Interviewer: Which surface of the target does this nanobody cover?

Designer: The target is an acyl-CoA thioesterase from Verrucomicrobium. The nanobody covers a largely hydrophobic helix face, the loop after it and a neighboring strand. All structures and outcomes here are computed, and no binder was made or measured.

Interviewer: The target sequence is: MTAGRIFTKHFVVRPQDLNHAGTAFGGTMMAHADELAFIAATLTYPGCTFVTKVFREFNFIHGAVEGDIVQIEAEVLQKGRSSVRVGVKASHAITHRELFQTEAVLVNARGGKSVTIPEGEGSSNPK

The starting binder is: QVQLVESGGGLVQAGGSLRLSCAASGRTFSIFIMGWFRQAPGKERDIVAAIVPEFDYIYYADSVKGRFTISRDNAKNTVYLQMNSLKPEDTAVYYCNANVKDLVTGLFENSWGQGTQVTVSS

A model of the two together, with the target as the first chain:
Amino acid sequence: MTAGRIFTKHFVVRPQDLNHAGTAFGGTMMAHADELAFIAATLTYPGCTFVTKVFREFNFIHGAVEGDIVQIEAEVLQKGRSSVRVGVKASHAITHRELFQTEAVLVNARGGKSVTIPEGEGSSNPK
Amino acid sequence: QVQLVESGGGLVQAGGSLRLSCAASGRTFSIFIMGWFRQAPGKERDIVAAIVPEFDYIYYADSVKGRFTISRDNAKNTVYLQMNSLKPEDTAVYYCNANVKDLVTGLFENSWGQGTQVTVSS
Repeated sequence: MTAGRIFTKHFVVRPQDLNHAGTAFGGTMMAHADELAFIAATLTYPGCTFVTKVFREFNFIHGAVEGDIVQIEAEVLQKGRSSVRVGVKASHAITHRELFQTEAVLVNARGGKSVTIPEGEGSSNPK
Repeated sequence: QVQLVESGGGLVQAGGSLRLSCAASGRTFSIFIMGWFRQAPGKERDIVAAIVPEFDYIYYADSVKGRFTISRDNAKNTVYLQMNSLKPEDTAVYYCNANVKDLVTGLFENSWGQGTQVTVSS
């Protein structure tokens, strides 16, 4: 079971992160999600060089406002032949109100081509 | 390709301390992620700690939180692992791994060091 390791980060919503409605831009939230998904994949499969292929579904549930502390959590949900799916969700650090949820698909790539993820990576034996 | 050289391993009594170093060298690159992994005899290689300088992010495995500290010297392209309050279960080969951006090609590369033995005696 590759699940069970949760990668966590926090960030504070700043004025430059806000849209016209006074909530954090969706693009800013997606950038944080992509960052942590990349970290989760890379630290789970350290012999790989991941690139993000797609976010399957990005559900914005509640907005975050200036000064909110956002907790983002990422977990590798599934390993494919050359890809991993990473679940990412964010909540308000104090109230635990859910802010967004998504899944990212990252591909192990070298020289622009997908590469098989070695069997047994992610806490497994060395290559 | 980027070369990683670990140092600082050795034999130490339980409760003691060691400081590992991982120096990165090679052609023009920037370090995106550097981390320490360990493999005990008969066990899987597992993450210990990692640093992601651009995102100001540090990860520690639960088993080492409060005892180990990862740090970086930007001027030397070197990452350190200060290991305090060492226990026999910390005995392993410690490997440095780096995910770097090649500044000529713009592509990410991943490299492993050769490993350094840490042995904690009771």

Numbering is sequential along each chain, with no antibody scheme. In which direction do the binder mutations F32W and N99R push binding?

Designer: Sharply downward, by prediction. In CDR1, binder F32 rests against target F38, while N99 in CDR3 grazes target F38, T42, C48 and T49. The variant has no reliable pose. Two larger side chains may crowd this patch, but neither can be blamed alone.

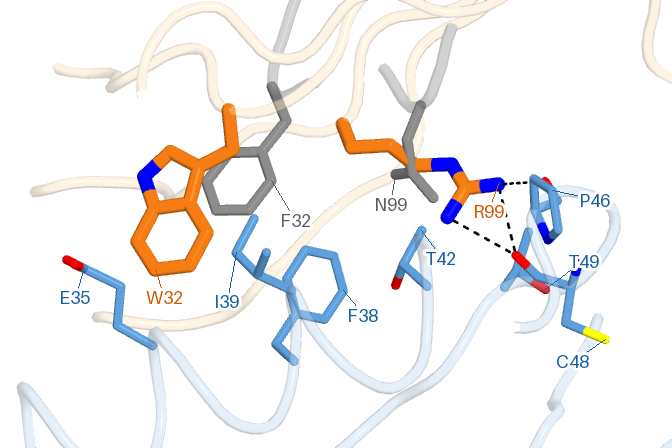
N99R and F32W near target F38, T42, C48 and T49, with old side chains gray, new ones orange and target residues blue. Throughout, dashed lines are the polar contacts of just the one model drawn; only those that persist from model to model count as bonds in the text.

Interviewer: True or false: the F55Y and Y59F variant binds less tightly than the starting design.

Designer: False; predicted binding is roughly equal, so the start remains the current lead. In CDR2, Y55 keeps the contact with target E35 and adds I39. Binder F59 loses the hydrogen bond to target R5 but still lies against R5, F7 and L43, suggesting that the ring matters more than its hydroxyl.

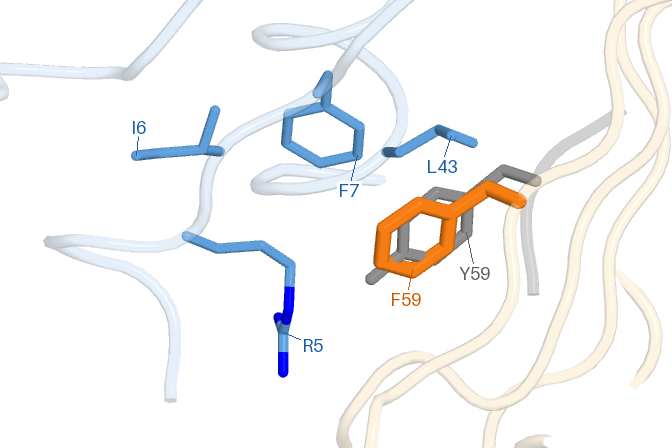
Y59F beside target R5, I6, F7 and L43.

Interviewer: What is your best estimate: do F32T and Y59S strengthen, weaken or preserve binding?

Designer: They weaken it greatly, by this estimate, and leave no trustworthy pose. The binder gives up one ring on target F38 and another on R5, F7 and L43. Small polar side chains probably cannot cover those surfaces.

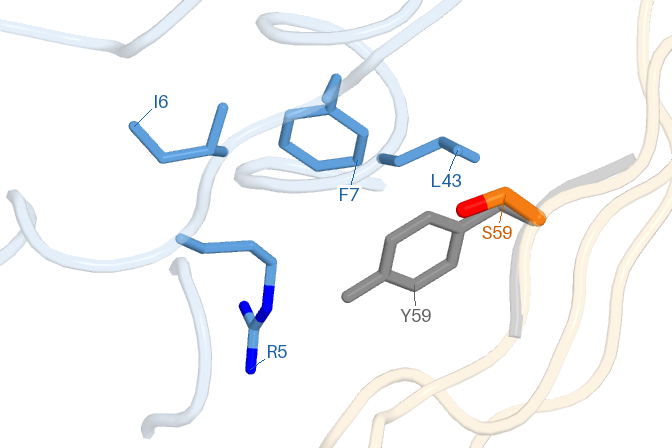
Y59S laid onto the earlier pose, with target R5, I6, F7 and L43.

Interviewer: True or false: with L107V and N110S, the binder no longer binds as well as the current lead.

Designer: False; it is predicted to bind better, and both mutations carry forward. Binder residue 107 has no steady contact before or after. S110, like the asparagine, hydrogen-bonds to the backbone of target P46 and touches G47. The contacts don't explain the gain.

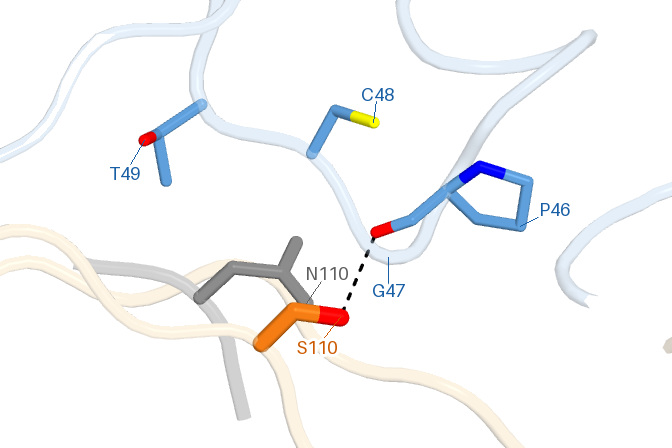
N110S beside target P46, G47, C48 and T49.

Interviewer: Would adding T28N and N99T hurt the binder's grip?

Designer: Yes, it is expected to weaken binding, so the current lead stands. Binder residue 28 has no lasting contact either way, and residue 99 trades faint contacts with target T42, P46 and C48 for one with G47. The pose shifts: binder I33 loses its packing on target T42, and binder S110 moves its hydrogen bond from P46 to G47. That rearrangement may be the cost.

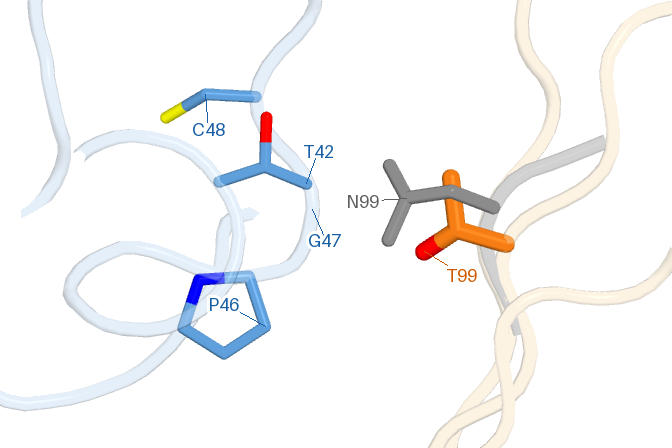
N99T near target T42, P46, G47 and C48.

Interviewer: Do V104T and E109T render the binder less effective?

Designer: No, about equally effective in the model, and neither is kept. Binder residue 104 makes no steady contact in either form, and 109 still only brushes target T49. Binder E44 comes near the like-charged target E121, with no evident net penalty.

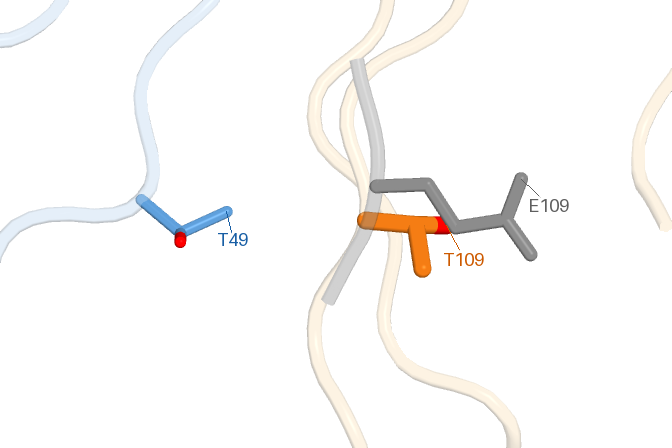
E109T beside target T49.

Interviewer: Which way do N99T and E109T together push binding?

Designer: Steeply downward, as computed. Both positions lose their light touches on the target, and the pose moves. Hydrogen bonds from binder Y59 to target R5 and from binder S110 to target P46 also go, so the harm may come through repositioning.

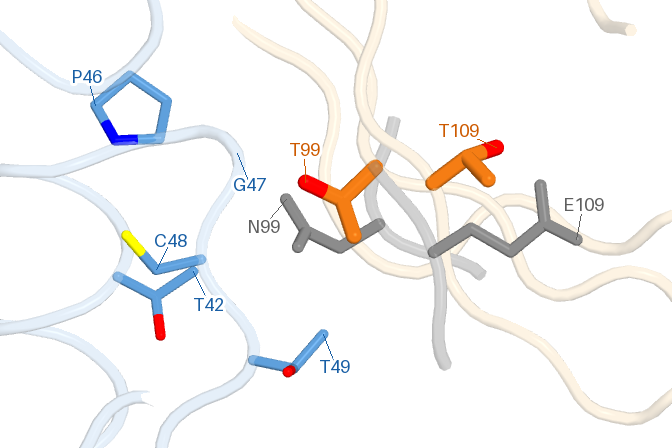
N99T and E109T with target T42, P46, G47, C48 and T49.

Interviewer: True or false: the I31T and N99T variant binds less tightly than the current lead.

Designer: False; it is predicted to bind more tightly and becomes the current lead. Binder residue 31 has no stable contact before or after, and T99 skims target P46 and G47 instead of T42, P46 and C48. Elsewhere, binder V52, N97 and V107 gain packing on target L43, P46 and R110, respectively. That may outweigh losing binder I33's contact with target F38 and the same two hydrogen bonds as in the previous trial. N99T also appears in two weaker variants, so its effect seems to depend on its partner.

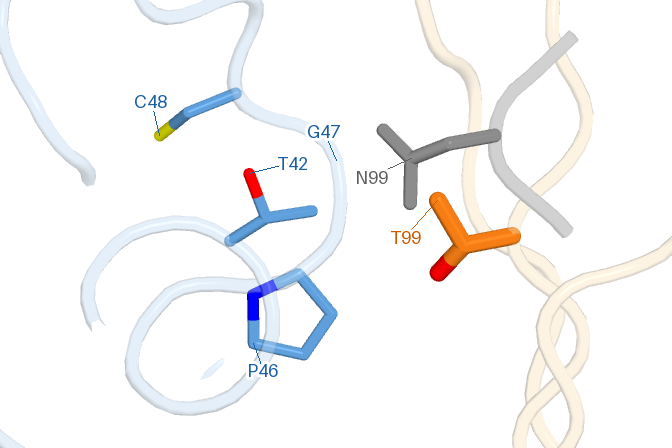
N99T beside target T42, P46, G47 and C48.

Interviewer: By your estimate, do I33L and E109D strengthen, weaken or preserve binding?

Designer: They weaken it greatly, by prediction. Binder L33 sits against target T42 and L43, which isoleucine only grazes. But in the current lead, binder E109 forms a salt bridge with target R110, and aspartate, one carbon shorter, loses it. Binder V52, Y57 and N97 also lose contacts. Regaining the hydrogen bond from binder Y59 to target R5 apparently cannot compensate.

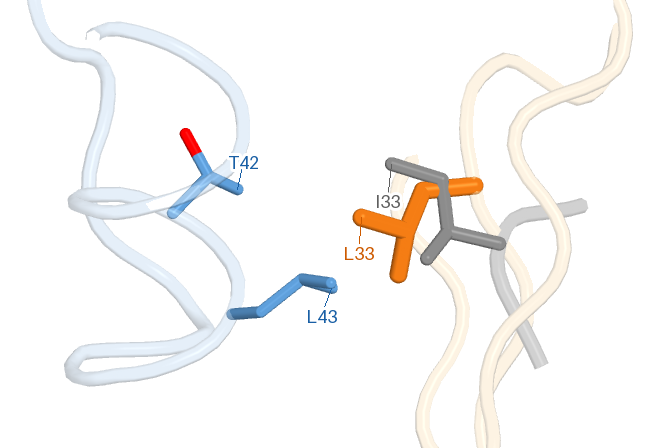
I33L beside target T42 and L43.

Interviewer: True or false: with F55Y and Y59R, the binder no longer matches the current lead.

Designer: True, modelled binding is far weaker, with no dependable pose. In the current lead, binder F55 covers target E35, F38 and I39, and binder Y59 covers F7 and L43. Since F55Y is tolerated alongside Y59F in an earlier background, suspicion falls on arginine, a flexible, charged replacement for a ring near target R5.

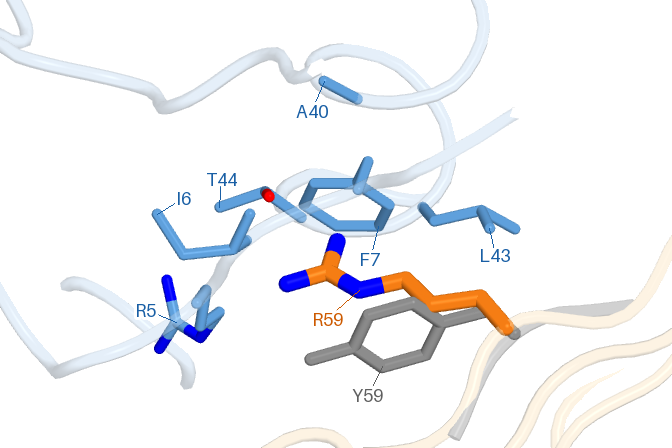
Y59R laid onto the earlier pose, with target residues including R5, F7 and L43.

Interviewer: Would V52I and Y57R hurt the grip?

Designer: Yes, severely, by prediction, and no convincing pose emerges. Binder V52 touches target L43, while binder Y57 hydrogen-bonds to the backbone of target T8 and lies against T8, K9, L36 and I39. Arginine probably fits that site poorly and brings positive charge near K9, though the larger I52 could contribute.

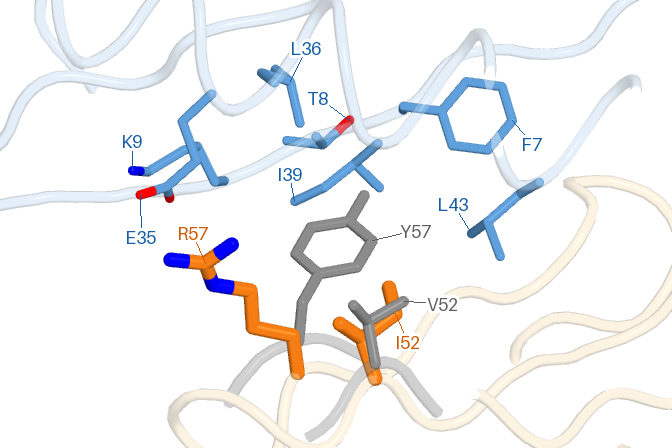
Y57R and V52I laid onto the earlier pose, with target T8, K9, L36, I39 and L43.

Interviewer: Do N97M and G106R make the binder less effective?

Designer: Yes, less effective in the model. Binder M97 rests on target P46 as asparagine does, and R106 loses glycine's slight contact with target T49. Binder W112 gains a contact with target P126. These changes offer no clear explanation.

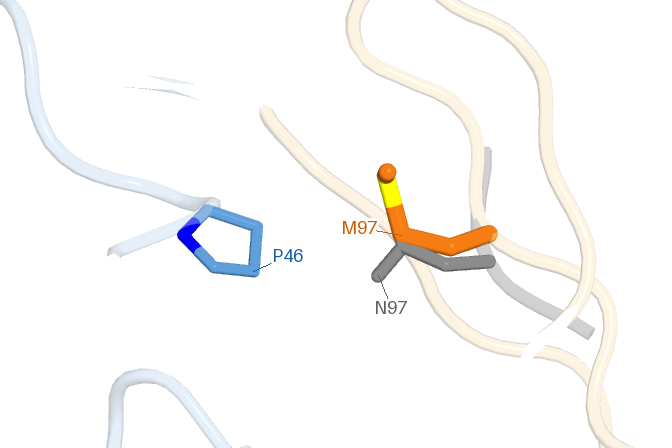
N97M beside target P46.

Interviewer: In which direction do Y59N and F108Y move binding?

Designer: Far downward, as computed, and the variant cannot be placed reliably. Asparagine removes the binder ring covering target F7 and L43. In the current lead, binder F108 lies on target F38 and T49, and its backbone hydrogen-bonds to T49. Losing the ring at 59 fits the earlier trials, but the new hydroxyl at 108 may also matter.

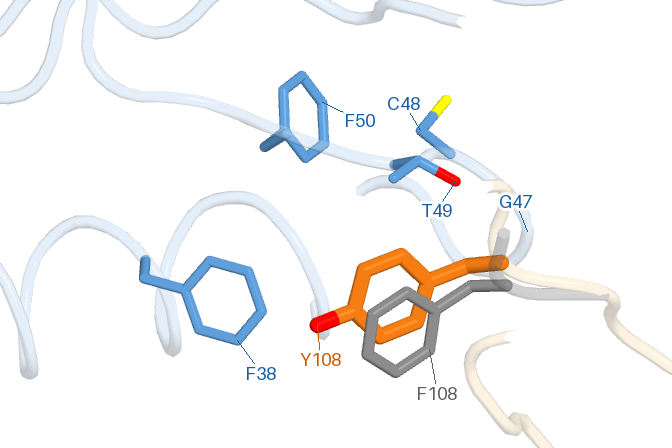
F108Y laid onto the earlier pose, with target F38, G47, C48, T49 and F50.

Interviewer: True or false: the F108R and E109D variant binds less tightly than the current lead.

Designer: True, it is predicted to bind less tightly. Binder R108 still touches target T49 but loses F38 and the backbone hydrogen bond, while D109 again lacks the salt bridge to target R110. Other contacts come and go, including binder I33 returning to F38 and binder V107 leaving R110. Either mutation could be responsible.

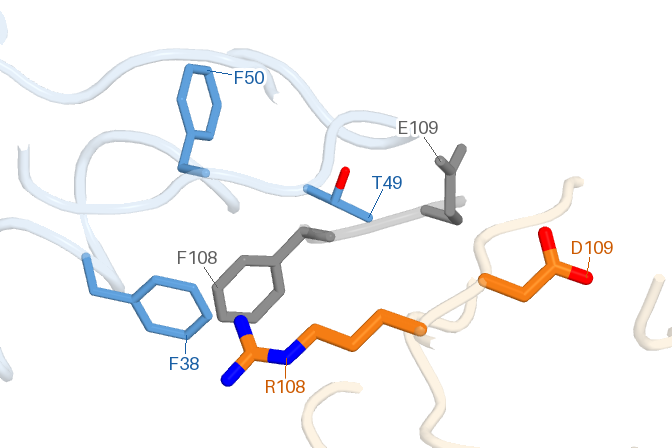
F108R and E109D, with the old binder laid onto the new pose, near target F38, T49 and F50.

Interviewer: Could you estimate whether Y57N and S110R strengthen, weaken or preserve binding?

Designer: They weaken it drastically, by this estimate, with no credible pose. Asparagine probably cannot span the target's strand and helix as binder Y57 does, and arginine may be too bulky where binder S110 meets target P46. The trial doesn't separate the two.

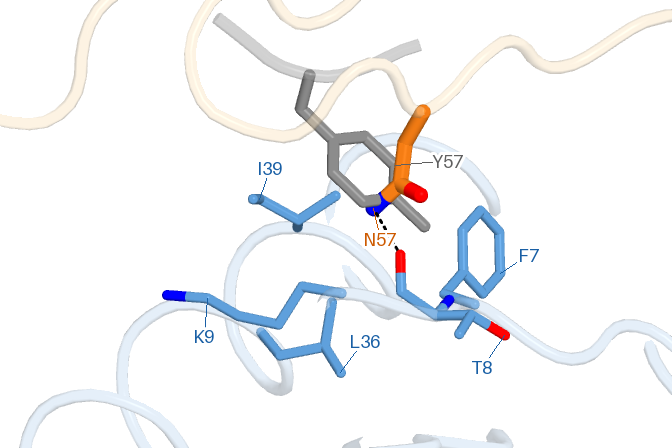
Y57N near target F7, T8, K9, L36 and I39.

Interviewer: Which design comes out best overall?

Designer: The one carrying I31T, N99T, L107V and N110S. It is predicted to bind far better than the start, and its interface is modelled with confidence.

Its sequence is: QVQLVESGGGLVQAGGSLRLSCAASGRTFSTFIMGWFRQAPGKERDIVAAIVPEFDYIYYADSVKGRFTISRDNAKNTVYLQMNSLKPEDTAVYYCNATVKDLVTGVFESSWGQGTQVTVSS

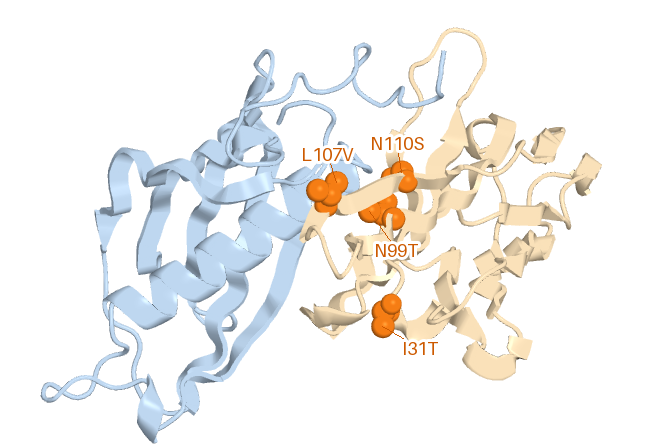
The final complex, with the target pale blue, the binder pale orange and side chains that differ from the start as orange spheres.

Interviewer: What does this target want from a binder?

Designer: The predictions favor aromatic cover on its helix and strand: binder F55 on target E35, F38 and I39; Y57 between target T8 and L36; Y59 on target F7 and L43; and F108 on target F38 and T49. Tyrosine at 55 with phenylalanine at 59 appears tolerated. Compact hydrophobic binder residues I47, A50 and V52 meet target L43, while binder F37, N97, S110 and W112 surround target P46. Binder D46 and E109 form salt bridges with target R5 and R110, and glutamate seems to reach better than aspartate at 109.

They also favor the pairs L107V with N110S and I31T with N99T, though no mutation earns the credit alone. They argue against replacing the interface rings with small polar residues or arginine, and against bulk beside the target's P46 loop.